The target is an AcrR family transcriptional regulator from Micromonosporaceae.

Target sequence: MRADARRNRARILQAAVEVFGAKGTSASTEEVARLAGVGIATVFRHFPTKEHLLRAVTALDLDEVAEQAADALATEDAAVAFVAVFSGLAEHVSTALLVDILTDGTESGTEEPVRVWWSALGMLLSRAQATGAIRADVTGAETIALLLGVCRAATSNSWPPETRRTALRVVFDGLRTSPSTPHDERERS

Starting minibinder sequence: SNWPRYVVRILQALAAYGEYEQALDLLEEFNESAMAWFAERLPDGDPEIEELYREYLAIREEIRRRA

Modelled complex:
Amino acid sequence: MRADARRNRARILQAAVEVFGAKGTSASTEEVARLAGVGIATVFRHFPTKEHLLRAVTALDLDEVAEQAADALATEDAAVAFVAVFSGLAEHVSTALLVDILTDGTESGTEEPVRVWWSALGMLLSRAQATGAIRADVTGAETIALLLGVCRAATSNSWPPETRRTALRVVFDGLRTSPSTPHDERERS
Amino acid sequence: SNWPRYVVRILQALAAYGEYEQALDLLEEFNESAMAWFAERLPDGDPEIEELYREYLAIREEIRRRA
């Protein structure tokens, strides 16, 4: 009985990922039910509101970021891993949820997935600062505020994805400790 | 959500870095919740959950031993 309910929940979530991925968050719960092959009442039994369903879909998107994070962590460079994890979150997670994850929105109800990612980002940043790869004179809170500021600006101004990526890269470049000031740059046009 | 998968992967990476003190802190923050998550799901006999559980127990033992 519990296994049967869990299988129905999984089918609903898989359908929701597909529907919301294709049509955005404005898509209907009825379309999700149809794709999942269940009645709408079954969907509401598992996800009493569309918001509950959207949060669950976002948690599945975090599974993909987790796989990318594992690969980045294997590079043994915490600064590279921090950039990869944050960039993956920014690519796969709505700015509103990203703000919840990263601003200690404790009442979000996003439970363990959000807290895991908050802890992971904090640990990566701390390690990168301790090894000297990221400047130590900027706090974790300041770093997150800068990065989220870019994401909010990108959303508010409907930036092309390339513009958001460039802005984040500029912030990441400013956070990294430069190996040295180079000699006069040679310019070739 | 398969959030214990995140915990396993991060713990494995921290252990690979040799960061056993940090790995222990993360482990002990989430262990009770993770074990409850597994207890709810292991009776279903899902091979992926069983494999994840084995991975979790293995990395937990390593971290507790080495930290």

All structures and binding outcomes described here come from computation, and none has been measured.

The binder mutant Arg5Tyr+Ser33His has weaker predicted binding than its parent, the starting design. It puts aromatic rings in place of a positive charge in helix 1 and a small hydroxyl group in helix 2. Neither molecule is placed reliably on the target, so contacts cannot explain the difference, and the parent is kept.

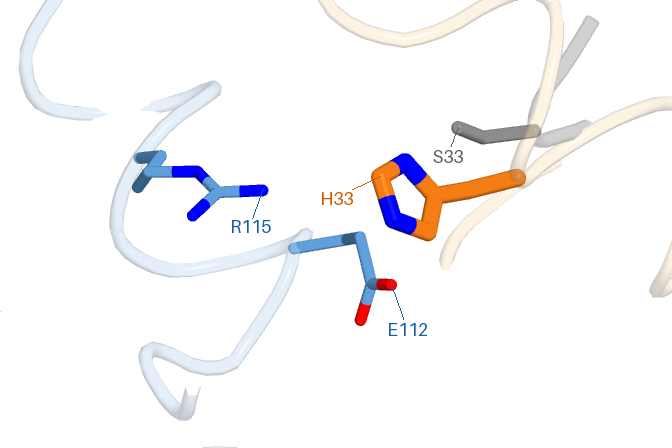
Ser33His is shown near target Glu112 and Arg115, with the old side chain in gray, the new one in orange and target residues in blue. The close-ups each come from a single predicted structure, whose polar contacts are dashed; the discussion ignores those that don't recur across predictions.

With Glu19Trp+Phe30Ile+Ser33Tyr, the modelled interaction gets weaker. The loop between helices 1 and 2 trades an acid for a bulky ring, while helix 2 loses one aromatic side chain and gains another. The docking remains uncertain, no swap can be singled out, and all are discarded.

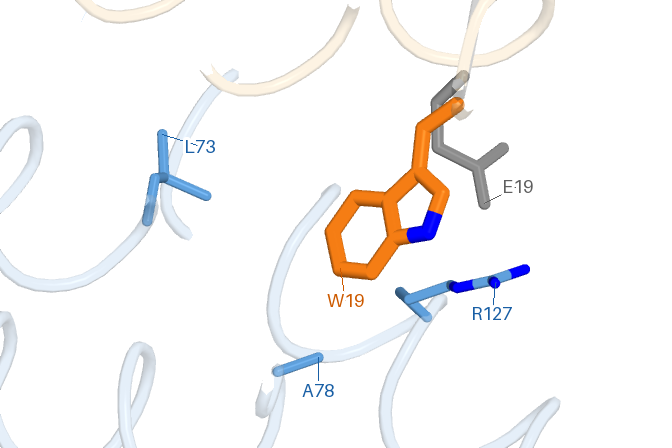
Glu19Trp is shown with target Leu73, Ala78 and Arg127.

Asp44Asn weakens predicted binding and is not retained. This swap removes a negative charge from binder helix 2 with little change in shape. Without a dependable model of the complex, the cause is unclear.

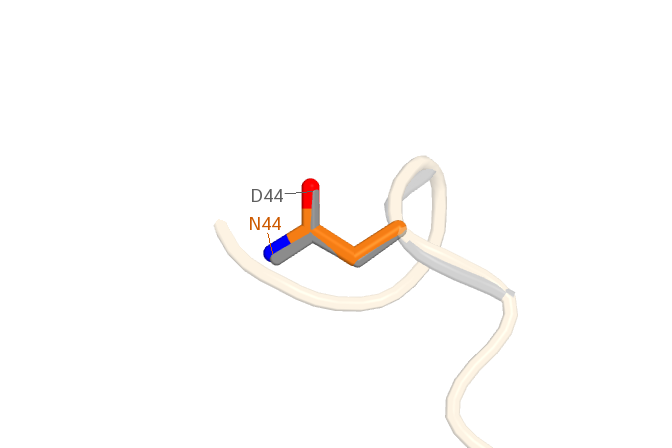
Asp44Asn is shown with the old binder laid onto the new pose and no target residue close enough to draw.

For Tyr6Lys+Tyr17Glu, predicted binding is weaker. Both swaps replace aromatic side chains in helix 1 with flexible, charged ones. There is no settled binding mode to interpret before or after, and the starting design remains the parent.

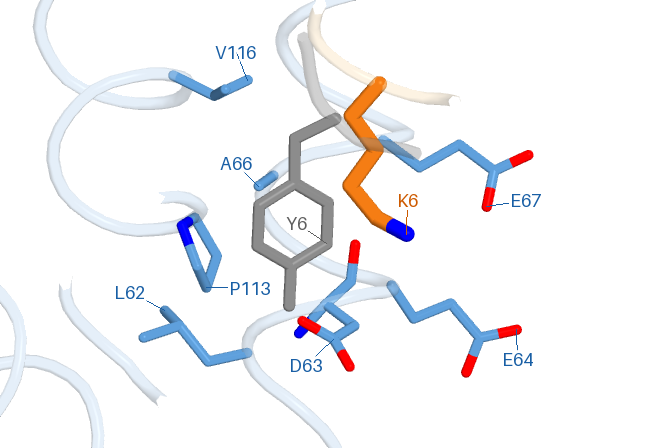
Tyr6Lys is shown with nearby target residues, including Asp63, Ala66 and Glu67.

Leu14Gln+Leu26Phe makes the modelled interaction stronger and becomes the parent. The binder now takes a well-defined position on the target. Gln14 in helix 1 rests against target Met123, and Phe26 in helix 2 lies against Ser119 and Met123. A flat ring is a plausible partner for the flexible, nonpolar methionine side chain, although the paired swaps leave it open which matters more.

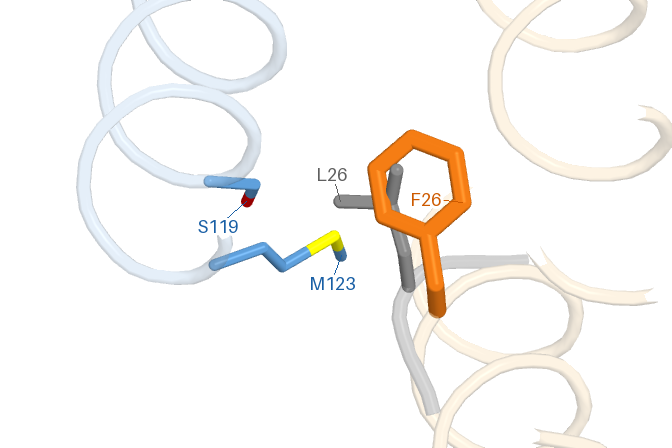
Leu26Phe is shown with target Ser119 and Met123.

Predicted binding is weaker for Phe26Arg, so Phe26 stays. The arginine still touches target Ser119 and adds a hydrogen bond to it, but the contact with Met123 is gone. This suggests that nonpolar cover over the methionine is worth more here than a polar bond to the serine.

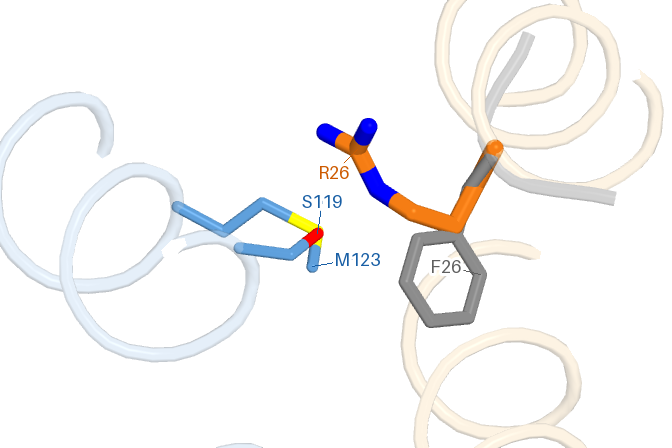
Phe26Arg is shown with target Ser119 and Met123.

Ser1Ala+Glu19Gln leaves predicted binding essentially unchanged, and the parent is kept. At the binder's N-terminus, Ser1 hydrogen-bonds to target Asp63, and Ala1 still does so through its backbone. In the loop, Gln19 gives up the salt bridge that Glu19 makes with target Arg127 and finds no lasting partner. A backbone hydrogen bond between binder Glu29 and target Arg115 also disappears. Unless the effects offset each other, these lost bonds appear to contribute little.

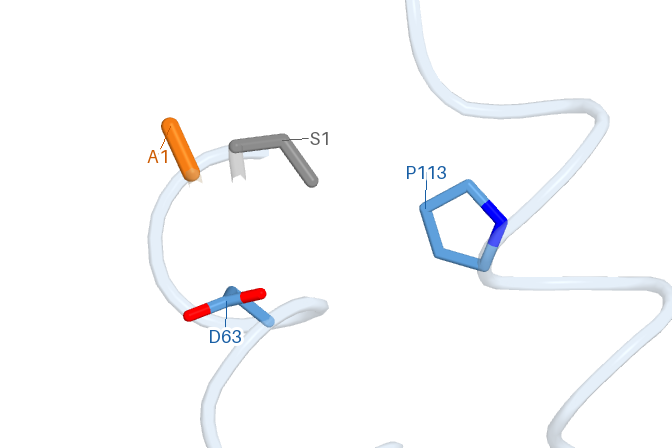
Ser1Ala is shown with target Asp63 and Pro113.

With Ala13Ile+Phe30Met+Phe38Tyr, predicted binding is stronger, and all three swaps are carried forward. In helix 1, Ala13 touches only target Leu73, whereas the larger Ile13 also reaches Ala74, plausibly covering this nonpolar patch more fully. In helix 2, Met30 keeps the contacts of Phe30 with target Glu112 and Arg115 but leaves Val116. Position 38, farther along that helix, has no persistent target contact with either ring. Elsewhere, binder Tyr6 and Ser33 gain hydrogen bonds to target Asp63 and Arg115, respectively, while binder Arg9 stops resting on Glu67. The gain cannot be assigned to any one swap.

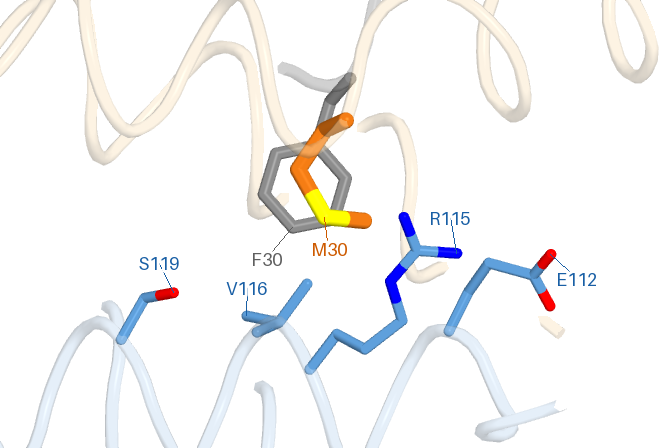
Phe30Met is shown with target Glu112, Arg115, Val116 and Ser119.

The modelled interaction gets much weaker with Asn2Ala+Ile10Val, which is dropped. In the parent, Asn2 near the N-terminus makes a backbone hydrogen bond to target Asp63, and Ile10 in helix 1 sits against Ala70, Leu73 and Met123. The mutant can no longer be docked with any certainty. Valine may be too short to fill that hydrophobic site, but a contribution from the loss of the asparagine cannot be excluded.

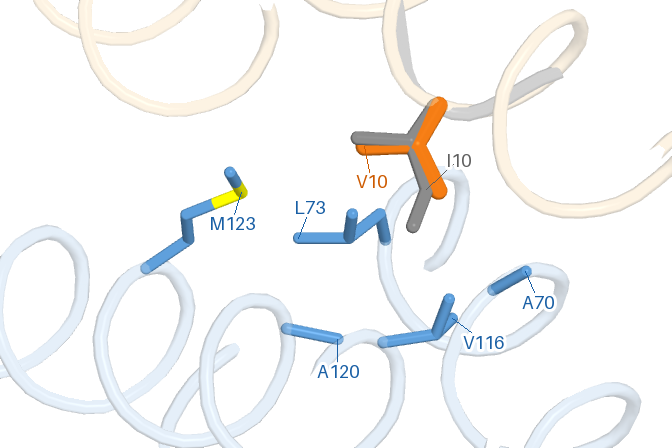
Ile10Val is shown with the mutant laid onto the parent's pose, near target Ala70, Leu73 and Met123.

Trp3Phe gives far weaker predicted binding, and the parent stands. Trp3, at the start of helix 1, lies against target Glu112 and Pro113, and with phenylalanine the binder loses its defined placement. Proline rings often stack well on aromatic faces, and the broad indole probably supplies a surface that the smaller ring cannot match.

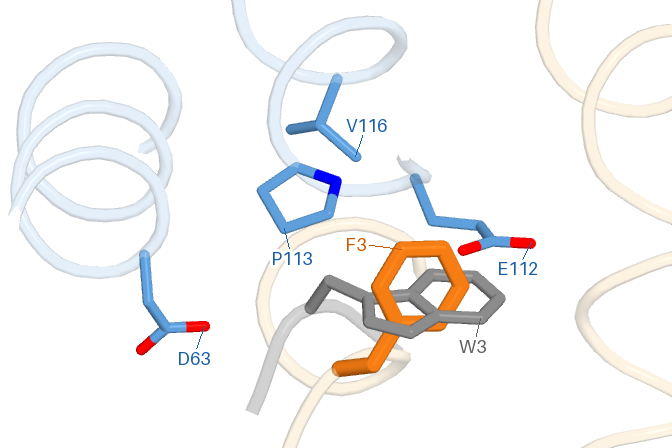
Trp3Phe is shown with the mutant laid onto the parent's pose, near target Asp63, Glu112, Pro113 and Val116.

For Ile10Glu+Glu19Ile, predicted binding is much weaker, and neither swap is kept. The mutant introduces an acid where Ile10 meets target Ala70, Leu73 and Met123, removes the loop's salt bridge to Arg127, and yields no reliable complex. Since that bridge is lost without apparent cost in Ser1Ala+Glu19Gln, a charge in the nonpolar site is the likelier cause, though it is not tested alone.

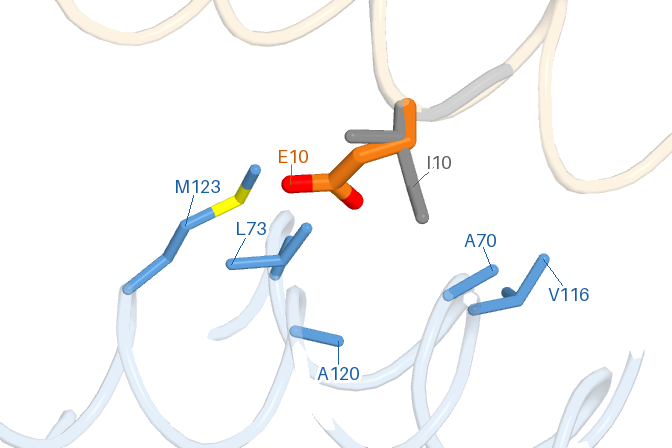
Ile10Glu is shown with the mutant laid onto the parent's pose, near target Ala70, Leu73 and Met123.

Tyr6Lys, now on its own, makes the modelled interaction far weaker and is set aside. Tyr6 in helix 1 hydrogen-bonds to target Asp63 and lies across Ala66 and Glu67. Lys6 engages only Glu67, with which it forms a salt bridge. Binder Asn2 also loses its backbone bond to Asp63, while Glu19 settles against Arg127. Complementary charge seems a poor substitute for a ring that both covers the target helix and presents a hydroxyl to Asp63.

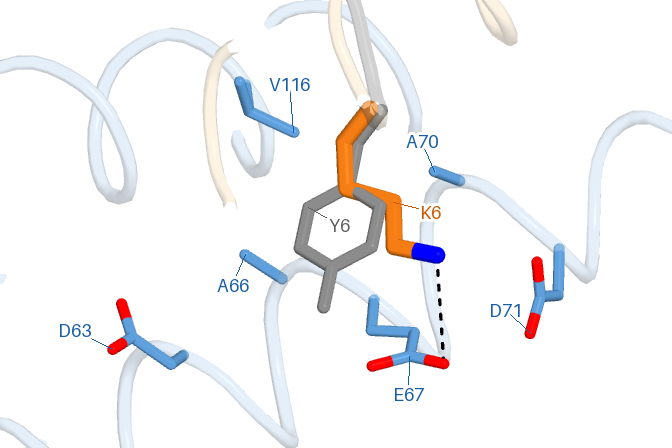
Tyr6Lys is shown with nearby target residues, including Asp63, Ala66 and Glu67.

Predicted binding is much weaker with Tyr17Phe+Phe26Leu, and the parent is unchanged. Tyr17, at the end of helix 1, leans on target Arg127, while Phe26 covers Ser119 and Met123. Removing the hydroxyl from one and the ring from the other leaves the binder without a dependable position. Leucine at 26 also occurs in the poorly docked starting design, which hints that the ring matters, but the two swaps are not separated.

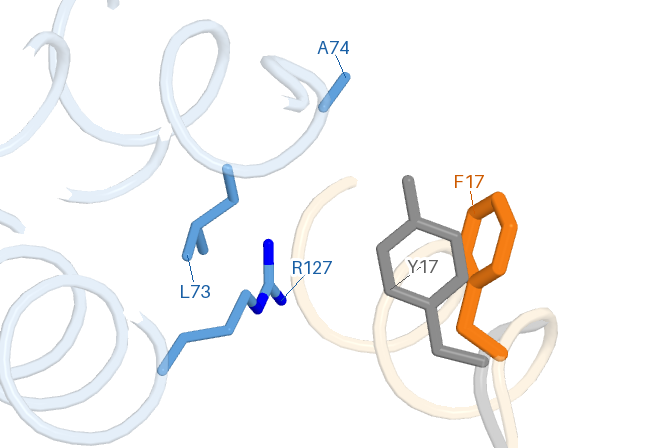
Tyr17Phe is shown with the mutant laid onto the parent's pose, near target Leu73, Ala74 and Arg127.

Tyr17Arg makes predicted binding far stronger, and this mutant becomes the parent. Like the tyrosine, Arg17 lies against target Arg127, now bringing two positive charges close together. The salt bridge from binder Glu19 to Arg127 and the hydrogen bond from binder Ser33 to Arg115 are both lost. Arginine side chains can stack despite their like charge, which may make the arrangement tolerable, but the contacts do not account for so large a gain.

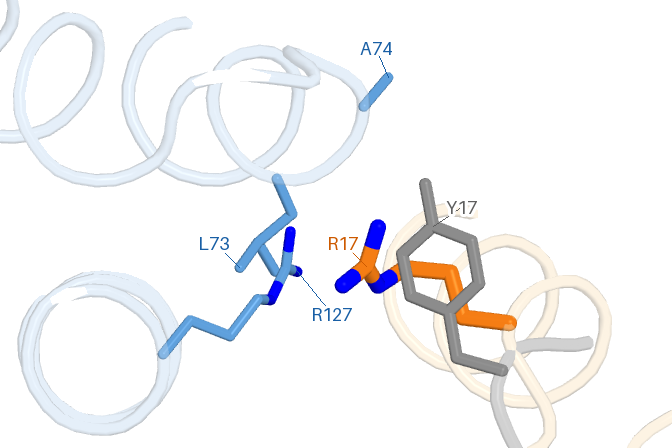
Tyr17Arg is shown with target Leu73, Ala74 and Arg127.

With Asn2Ile+Glu29Gly, the modelled interaction gets weaker, and the swaps are not adopted. Ile2 only grazes target Asp63, without the backbone hydrogen bond of Asn2. In helix 2, Gly29 makes a backbone hydrogen bond to target Arg115 but lacks the side chain that Glu29 rests against it. The binder shifts on the target, and its Ser33 loses a hydrogen bond to Glu112. Either swap could be responsible, and glycine may also loosen the helix.

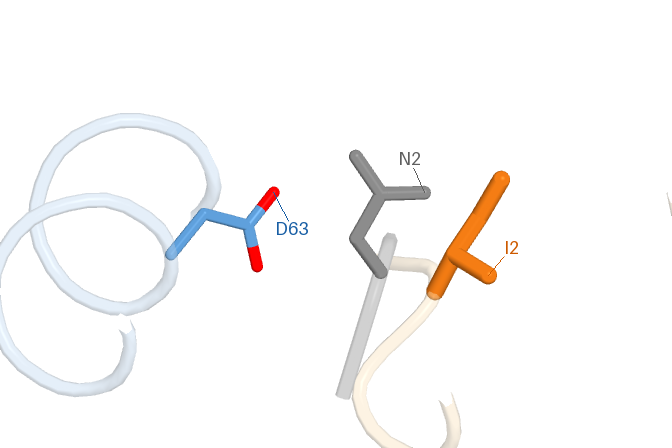
Asn2Ile is shown with target Asp63.

The best design overall carries Ala13Ile+Leu14Gln+Tyr17Arg+Leu26Phe+Phe30Met+Phe38Tyr. Its predicted binding is far stronger than that of the starting design, and its interface is modelled with confidence.

Final minibinder sequence: SNWPRYVVRILQIQAARGEYEQALDFLEEMNESAMAWYAERLPDGDPEIEELYREYLAIREEIRRRA

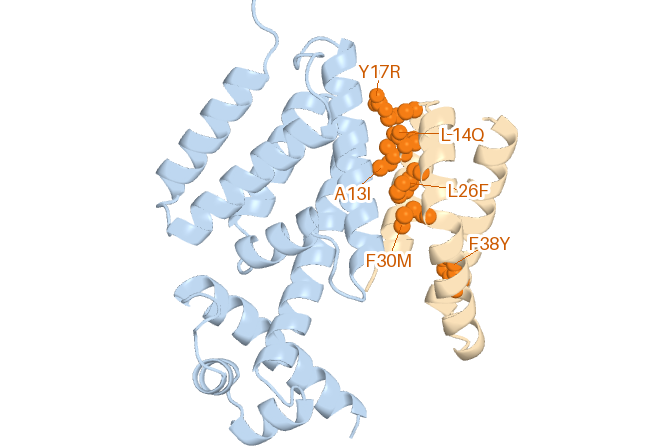
The final complex is shown with the target in pale blue, the binder in pale orange and side chains that differ from the start as orange spheres.

The predictions favor a binder that covers the nonpolar parts of this target's helices and makes polar contacts around them. In the center, binder Ile10 and Ile13 cover target Ala70, Leu73, Ala74 and Met123 between them, and Phe26 lies across Val116, Ser119 and Met123. These positions appear to need sizeable hydrophobic side chains, preferably a ring at 26. Single swaps give the clearest support to that phenylalanine, to tryptophan at 3 against target Glu112 and Pro113, to tyrosine at 6 against Asp63, Ala66 and Glu67, and, for unclear reasons, to arginine at 17 beside Arg127.

The other contacts in the final model are less well tested. Binder Asn2 bonds to target Asp63 through its backbone, Arg9 forms salt bridges with Glu67 and Asp71, and Gln14 touches Met123 while hydrogen-bonding to Arg127. Binder Glu29, Met30 and Ser33 together meet target Glu112 and Arg115, whereas the salt bridge from Glu19 seems dispensable. The predictions argue against a smaller ring at 3, against trading the rings at 6 or 26 for positive charges and, less directly, against a shorter or acidic side chain at 10. A new salt bridge or hydrogen bond is not expected to make up for lost packing at these core positions.